Mutations in a nanobody designed against 3-dehydroquinate dehydratase

The target is 3-dehydroquinate dehydratase from Notoacmeibacter, possibly a single domain of it: MKLAVVSSPVPGQVNAVLSNVALYLEQRSWRLAGLVQSDVDRPDRRHADMHVRVLPNGETFRISQDLGSNSRGCRLDTASLEAAVGIVTEAMSGDIDLLIVNKFGKQEAQGGGFHALIGEAVLRGIPVLTAVNNLNRAAFDDFSGGLAHELPAVEEDILGWLSKSRVGRAA

The starting nanobody, numbered sequentially like the target, is: EVQLVESGGGLVQAGGSLRLFCAASGFMSLAPVDAWLRQAPGKRREWVALIKEDGGTDYADSVKDRFTISRDNAKNTVSLQMNSLKPEDTAIYFCARLSTFSGLLWGQGTQVTVSS

Predicted structure:
């Protein structure tokens, strides 16, 4: 199964690594679909001005933070998530080398958001790279049947896996 | 808990036909994608065919025009009609389903052996 999941205990590390991997692959003419985190920071702000970039068209959406009692991190609002899913769904009708989804989050755990696109890509043998936090780990393990490839938040390891997955797909 | 169970595998001569069935236990009203995959000895699992909720189908190049996926919503089954079978089609065949709440579900597999 050509599905990999990246995790790290260090906040923000996974988003930065996935964004860097996407930029590296785009420079090498890989046809990417999905979304990655874009602008990480302003000099005087931490997480309030974070965005995601939708691939391949480059449209950006602001990430909403859950600032409730538990502070669960950054998340697209529902309308922005649905818009991103629509854009990526259309892109998946073309030739795509990698579906990259920066987060298997609460919506995906409930069967919404990118859940269907990730599943369809896996079933078609299109490589999928995603990430999960501890809150959604059980749902992700159920989704993948425990068959996802575990990767550290390390660019070299991720790129190594992608190289093997792309060659295997071609054979 | 939902389970997928394949049937219809067996031994068949090259050029022959075989029909596989996938039955799901439990309720299946929210199944956006059903698929067949296969795994030959010593090889990676590869997708064979899929059918979407709207009835749209797609096939791997190696089986296109020989295999047909179909779904019977009344019987809660998915089938794979395999015609013009070749020795290269010898594999364990798995059905799979993407379910809204259960994610990717896999069957146990059924053996198909095509003799030359």
């Amino acid at each position: 199964m050509k599905l990999a999941v990246v995790s790290s205990p260090v906040p923000g590390q996974v988003n930065a690594v996935l964004s860097n991997v996407a930029l590296y692959l785009e420079q090498r003419s890989w046809r990417l679909a999905g979304l990655v985190q874009s602008d990480v920071d302003r000099p005087d702000r931490r997480h309030a001005d974070m965005h995601v970039r939708v691939l391949p068209n480059g449209e950006t959406f602001r990430i909403s933070q859950d600032l409730g009692s538990n502070s669960r991190g950054c998340r697209l609002d529902t309308a922005s998530l649905e818009a991103a899913v629509g854009i990526v769904t259309e892109a998946m009708s073309g030739d795509i080398d990698l579906l990259i989804v920066n987060k298997f989050g609460k919506q995906e755990a409930q069967g919404g958001g990118f859940h269907a696109l990730i599943g369809e890509a896996v079933l078609r043998g299109i490589p999928v790279l995603t990430a999960v936090n501890n809150l959604n780990r059980a749902a992700f393990d159920d989704f993948s049947g425990g068959l996802a490839h575990e990767l550290p938040a390390v660019e070299e390891d991720i790129l190594g896996w992608l190289s093997k997955s792309r060659v295997g797909r071609a054979a | 808990e939902v389970q997928l169970v394949e049937s219809g595998g067996g031994l068949v001569q090259a050029g022959g036909s075989l029909r596989l069935f996938c039955a799901a236990s439990g309720f299946m009203s929210l199944a956006p994608v059903d698929a067949w995959l296969r795994q030959a000895p010593g090889k990676r699992r590869e997708w064979v065919a899929l059918i979407k909720e709207d009835g749209g189908t797609d096939y791997a190049d190696s089986v296109k025009d020989r295999f047909t996926i179909s779904r019977d919503n009344a019987k809660n089954t998915v089938s794979l009609q395999m015609n013009s079978l070749k020795p290269e089609d010898t594999a364990i065949y798995f059905c799979a389903r993407l379910s809204t709440f259960s994610g990717l579900l896999w069957g146990q597999g059924t053996q198909v052996t095509v003799s030359s």

All structures and binding effects here are model predictions, and experiments might show otherwise.

The first variant, Lys52Arg in the nanobody's CDR2, is predicted to bind more tightly than the starting design. Both side chains form a salt bridge with target Glu120 and lie near the like-charged target Arg124. The contacts therefore do not explain the gain, although arginine's broad guanidinium group may pair better with the carboxylate. Arg52 is carried forward.

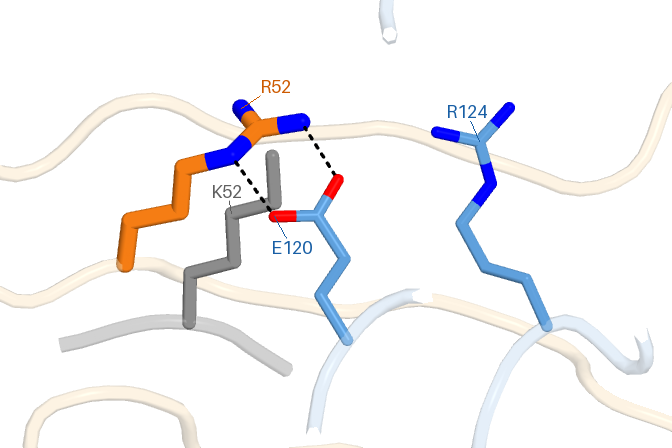
Lys52Arg beside target Glu120 and Arg124, with the old side chain in gray, the new one in orange and target residues in blue. Each close-up shows one of several predicted models, with close polar atoms joined by dashes; the text counts only contacts that most of the models share.

Val33Asn, in CDR1, ranks far worse than the best design so far. Valine only grazes target Ala116, Glu120 and Leu123, yet with asparagine no reliable binding arrangement emerges. A polar amide may be poorly suited to this partly nonpolar spot.

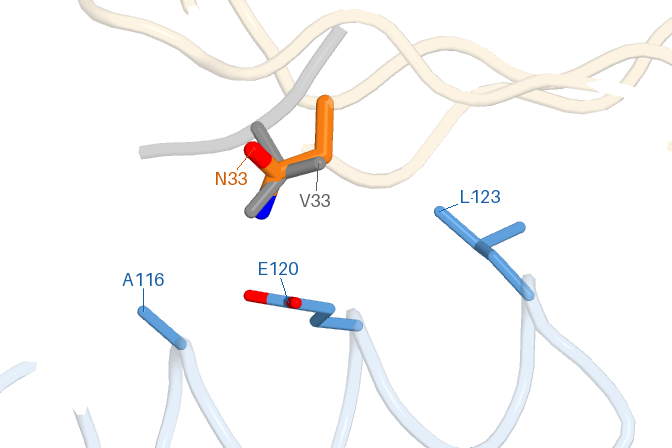
Val33Asn with target Ala116, Glu120 and Leu123.

Leu98Phe and Thr100Val, both in CDR3, together leave predicted binding about the same. Leu98 rests against target His115, Ala116, Gly119 and Phe143, whereas phenylalanine exchanges His115 and Ala116 for Ile118 and Leu123. Val100 keeps the backbone hydrogen bond to target His115 and also leans on that residue. Nonpolar contact seems merely redistributed, and neither mutation is kept.

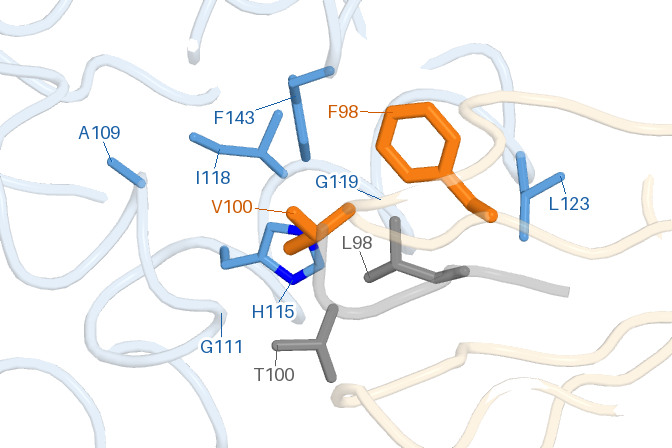
Leu98Phe and Thr100Val near target His115, Ile118, Gly119, Leu123 and Phe143.

With Leu104Asp in CDR3, predicted binding is much weaker. Leucine lies against target Val122 and Leu123, while the aspartate variant cannot be placed with confidence. Covering these hydrocarbon side chains with a carboxylate would probably strip it of water without supplying a partner.

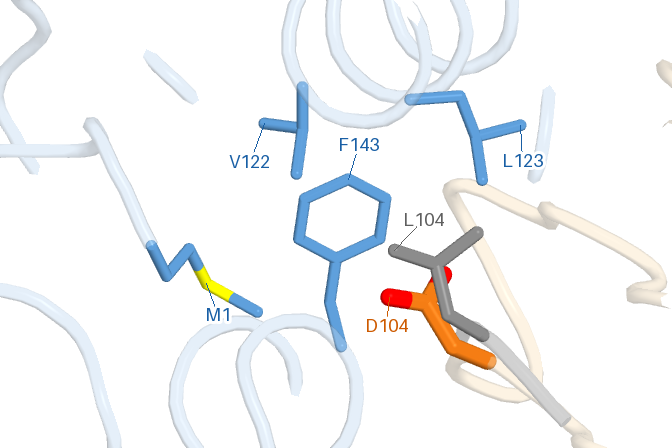
Leu104Asp, overlaid on the earlier design's pose, with target Met1, Val122, Leu123 and Phe143.

The pair Leu98Tyr and Thr100Gly ranks worse. Leu98's packing around target His115 and Phe143 and Thr100's backbone hydrogen bond to His115 give way to an uncertain pose. Tyrosine's hydroxyl may be awkward to accommodate, or glycine may loosen the loop, but their effects cannot be separated.

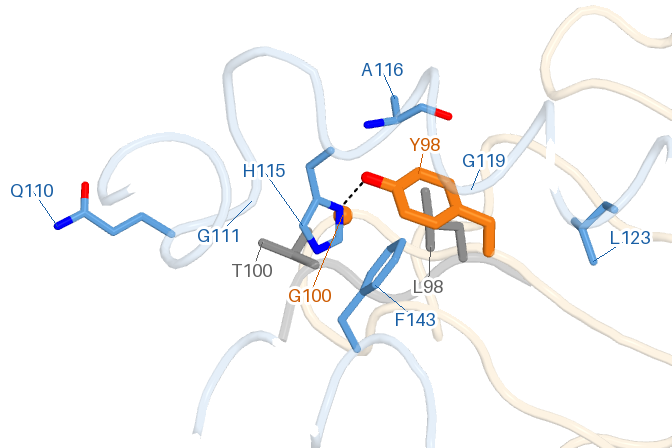
Leu98Tyr and Thr100Gly near target His115, Ala116, Gly119 and Phe143.

Thr100Gln with Leu104Ile is predicted to be harmless, though no improvement. Glutamine retains the backbone bond to target His115, reaches target Gly111 and hydrogen-bonds to the backbone of target Gln110. Isoleucine covers target Val122 and Leu123 as leucine does. An extra hydrogen bond thus need not improve a design, and both mutations are set aside.

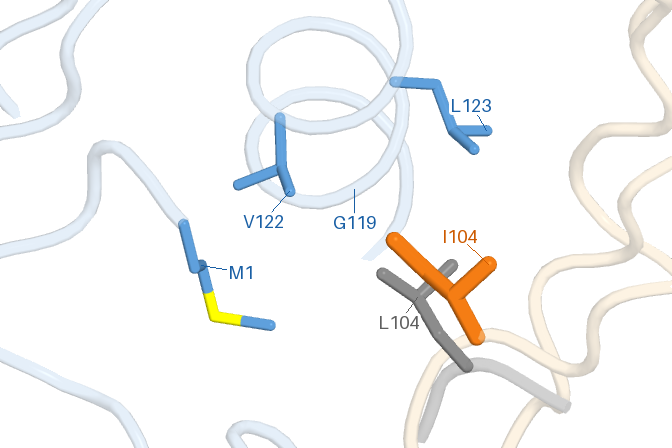
Leu104Ile with target Met1, Gly119, Val122 and Leu123.

Combining Gly103Ser and Leu104Ser in CDR3 has a strongly negative predicted effect. Gly103 only brushes target Asp142 and Phe143, Leu104 sits on target Val122 and Leu123, and the variant has no dependable pose. Losing leucine's nonpolar surface is a plausible cause, as is adding a side chain at position 103.

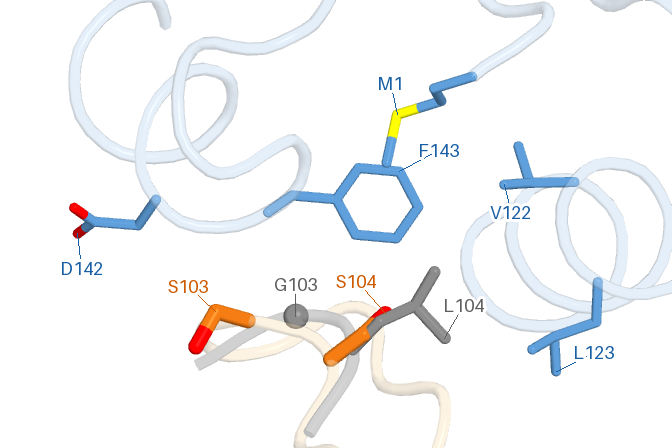
Gly103Ser and Leu104Ser, overlaid on the earlier design's pose, with target Val122, Leu123, Asp142 and Phe143.

Leu50Ile in CDR2, together with Leu104Phe, is predicted to bind much more tightly. Ile50 stays against target Glu120 but leaves target Arg124. Phe104 keeps target Val122 and Leu123 and extends to Met1, Gly119 and Phe143, while the nanobody's Leu98 withdraws from target Ala116 and Gly119. The ring appears to fill this hydrophobic patch more completely, although its contribution is not isolated. Both mutations join Arg52 in the best design so far.

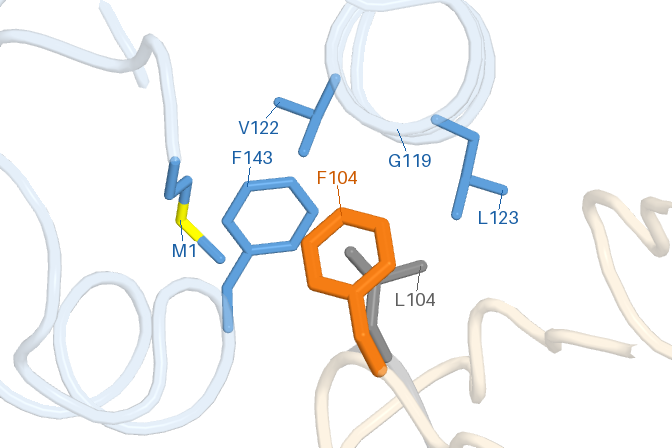
Leu104Phe with target Met1, Gly119, Val122, Leu123 and Phe143.

Leu98Ser ranks about level with this design. Leucine's contacts with target His115 and Phe143 are replaced by serine's with Gly119 and Leu123. The nanobody's Thr100 loses its backbone bond to target His115 but meets Gly111, and its Pro32 leaves target Ala116. With Phe104 present, a large hydrophobic residue at position 98 seems dispensable. Leucine nevertheless stays.

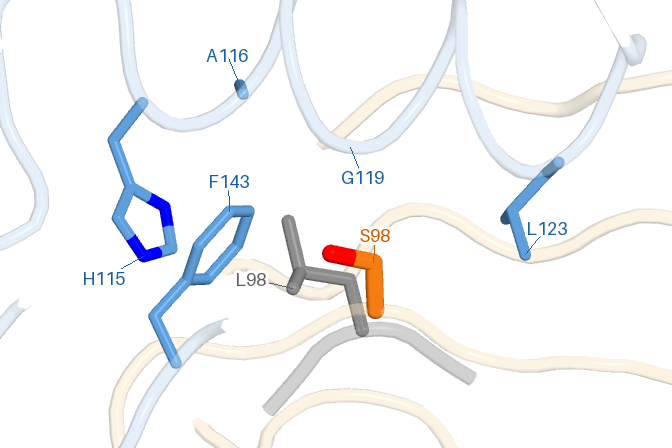
Leu98Ser with target His115, Ala116, Gly119, Leu123 and Phe143.

Asp58Lys in CDR2, paired with Leu98Tyr, is predicted to be very harmful. Asp58 hydrogen-bonds to target Ser93 and forms a salt bridge with target Arg124, though it also lies near target Glu120. Lysine bonds to the Ser93 backbone but sets a positive charge against Arg124. Tyr98 gains a hydrogen bond to target His115, while the nanobody loses Thr100's bond to that residue and Val33's contact with target Ala116. Repulsion may explain the decline, but tyrosine could share responsibility, having now appeared in two poorer variants.

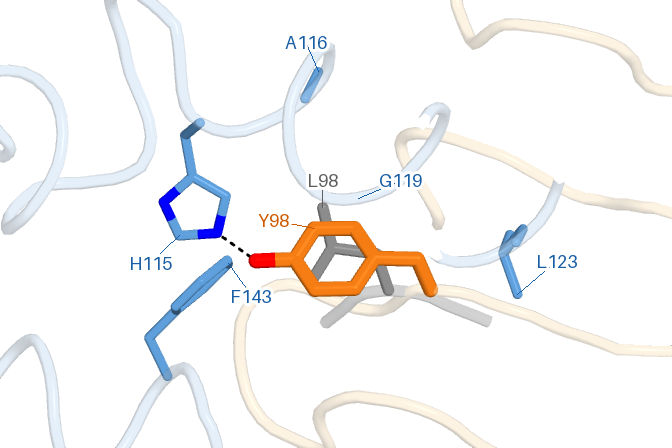
Leu98Tyr with target His115, Ala116, Gly119, Leu123 and Phe143.

For Arg52Glu, predicted binding is far weaker. Arginine's salt bridge with target Glu120 is no longer possible, and no convincing complex is obtained. Glutamate would bring two carboxylates together, which apparently outweighs any attraction to nearby target Arg124.

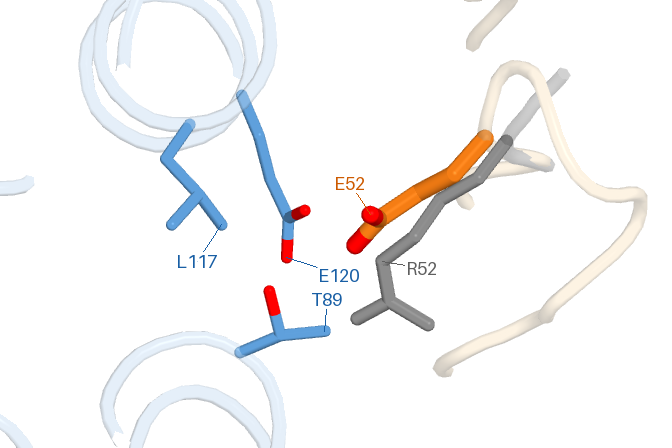
Arg52Glu, overlaid on the earlier design's pose, with target Thr89, Leu117 and Glu120.

Gly103Ser with Phe104Leu ranks much worse. Serine, like glycine, scarcely meets target Asp142 and Phe143, but leucine keeps only target Leu123 from the patch that phenylalanine covers. The nanobody's Leu98 regains target Gly119, while its Pro32 and Val33 lose target Ala116 and Glu120, respectively. The shrunken contact supports a role for the ring, though serine may also disturb the loop.

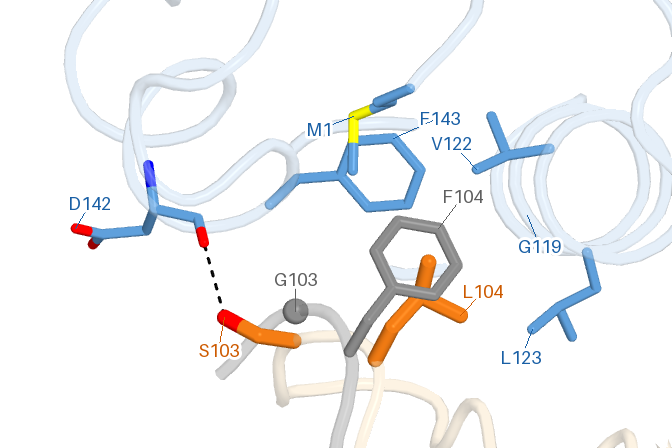
Gly103Ser and Phe104Leu with target Met1, Val122, Leu123, Asp142 and Phe143.

Ala35Phe, in CDR1, is predicted to bind far more weakly. Alanine's methyl group sits against target Leu123, and with phenylalanine the pose becomes unreliable. There is probably no room for a ring here, however well it matches leucine chemically.

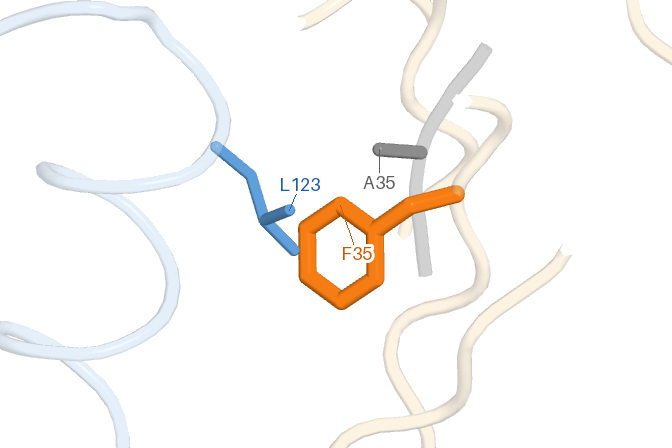
Ala35Phe beside target Leu123.

The predicted effect of Gly103Asp is strongly negative. Glycine makes only glancing contact with target Asp142 and Phe143, and the aspartate variant lacks a trustworthy pose. Asp142 could repel the new carboxylate. Since both Ser103 variants also fare badly, albeit alongside other mutations, the loop may additionally need glycine's small size or backbone freedom.

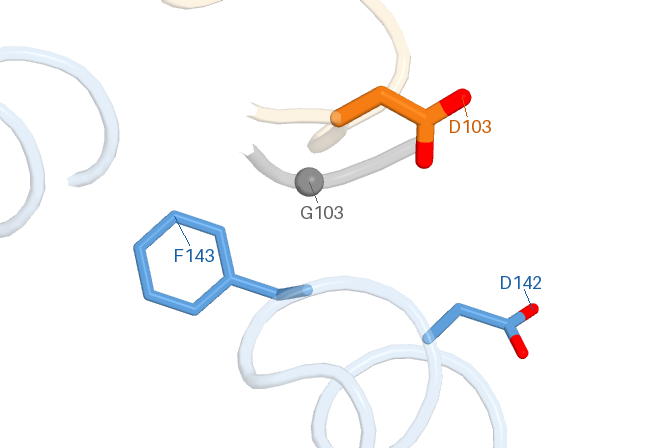
Gly103Asp beside target Asp142 and Phe143.

Arg52His combined with Phe104Trp ranks far worse. Arg52's salt bridge to target Glu120 and Phe104's fit around target Val122 and Leu123 are exchanged for a poorly defined complex. Histidine is shorter than arginine and mostly neutral, and tryptophan may be too large for the patch. Either could be responsible.

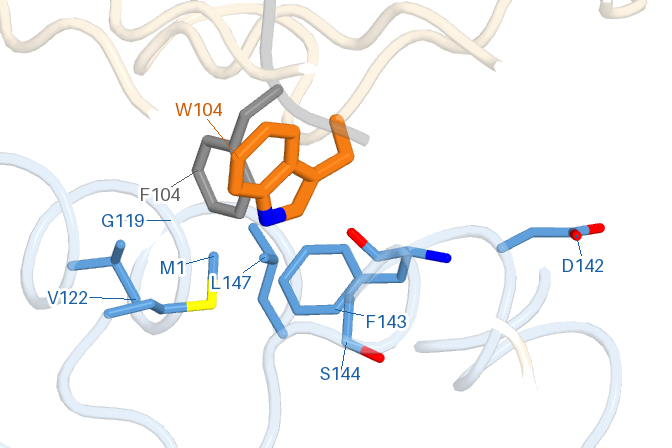
Phe104Trp with target Met1, Gly119, Val122, Asp142 and Phe143.

With Glu53Pro and Asp58Ile, both in CDR2, predicted binding is much stronger. Glu53 has no lasting target contact, whereas proline rests on target Ala116 and may stiffen the loop. Isoleucine gives up aspartate's salt bridge to target Arg124 and hydrogen bond to target Ser93, but lies against both and against Glu120, whose charge it no longer opposes. The nanobody's Arg52 gains hydrogen bonds to target Ser93 and the Thr89 backbone, while its Pro32 loses target Ala116 and its Val33 loses target Glu120 and Leu123. Removing acidic groups from this region plausibly helps, though neither mutation can be credited alone. Both are kept.

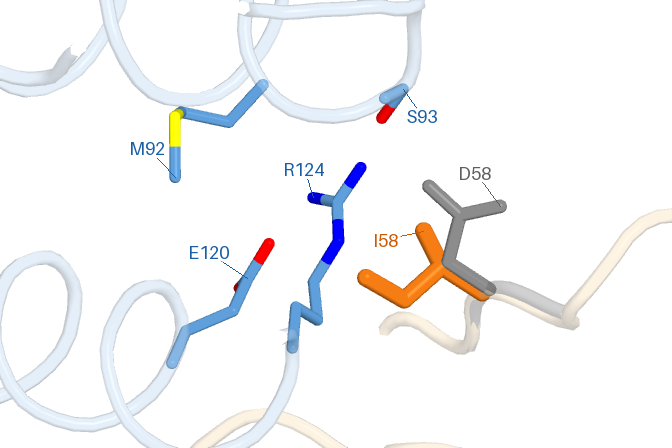
Asp58Ile with target Met92, Ser93, Glu120 and Arg124.

This variant is the best overall. It carries Leu50Ile, Lys52Arg, Glu53Pro, Asp58Ile and Leu104Phe, ranks far better than the starting design and has a confidently predicted interface.

Its sequence is: EVQLVESGGGLVQAGGSLRLFCAASGFMSLAPVDAWLRQAPGKRREWVAIIRPDGGTIYADSVKDRFTISRDNAKNTVSLQMNSLKPEDTAIYFCARLSTFSGFLWGQGTQVTVSS

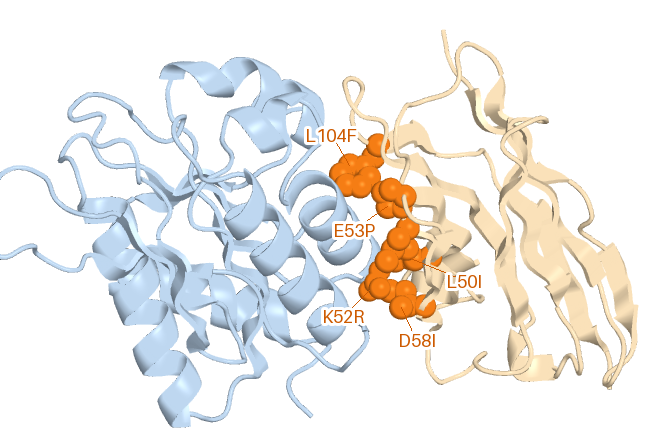
The final complex, with the target in pale blue, the nanobody in pale orange and the mutated side chains as orange spheres.

The predictions favor a binder that covers the target's helical surface from His115 to Arg124 with largely nonpolar side chains and a well-placed positive charge. Nanobody position 104 does best with phenylalanine, spanning target Met1, Gly119, Val122, Leu123 and Phe143, and position 52 with arginine, paired with target Glu120. Isoleucines at nanobody positions 50 and 58 and proline at 53 are favored around target Glu120, Arg124 and Ala116, though each is tested only in combination. Framework Trp47 and Trp106 add contact with target Arg124 and Leu123, respectively. Binder positions 98 and 100 are more permissive, while Val33, Ala35 and Gly103 are best retained. The predictions argue against acidic residues at binder positions 52, 103 and 104, a polar amide at 33 and bulk at 35. Less certainly, they also disfavor lysine at 58, tyrosine at 98, and serine or tryptophan at 104.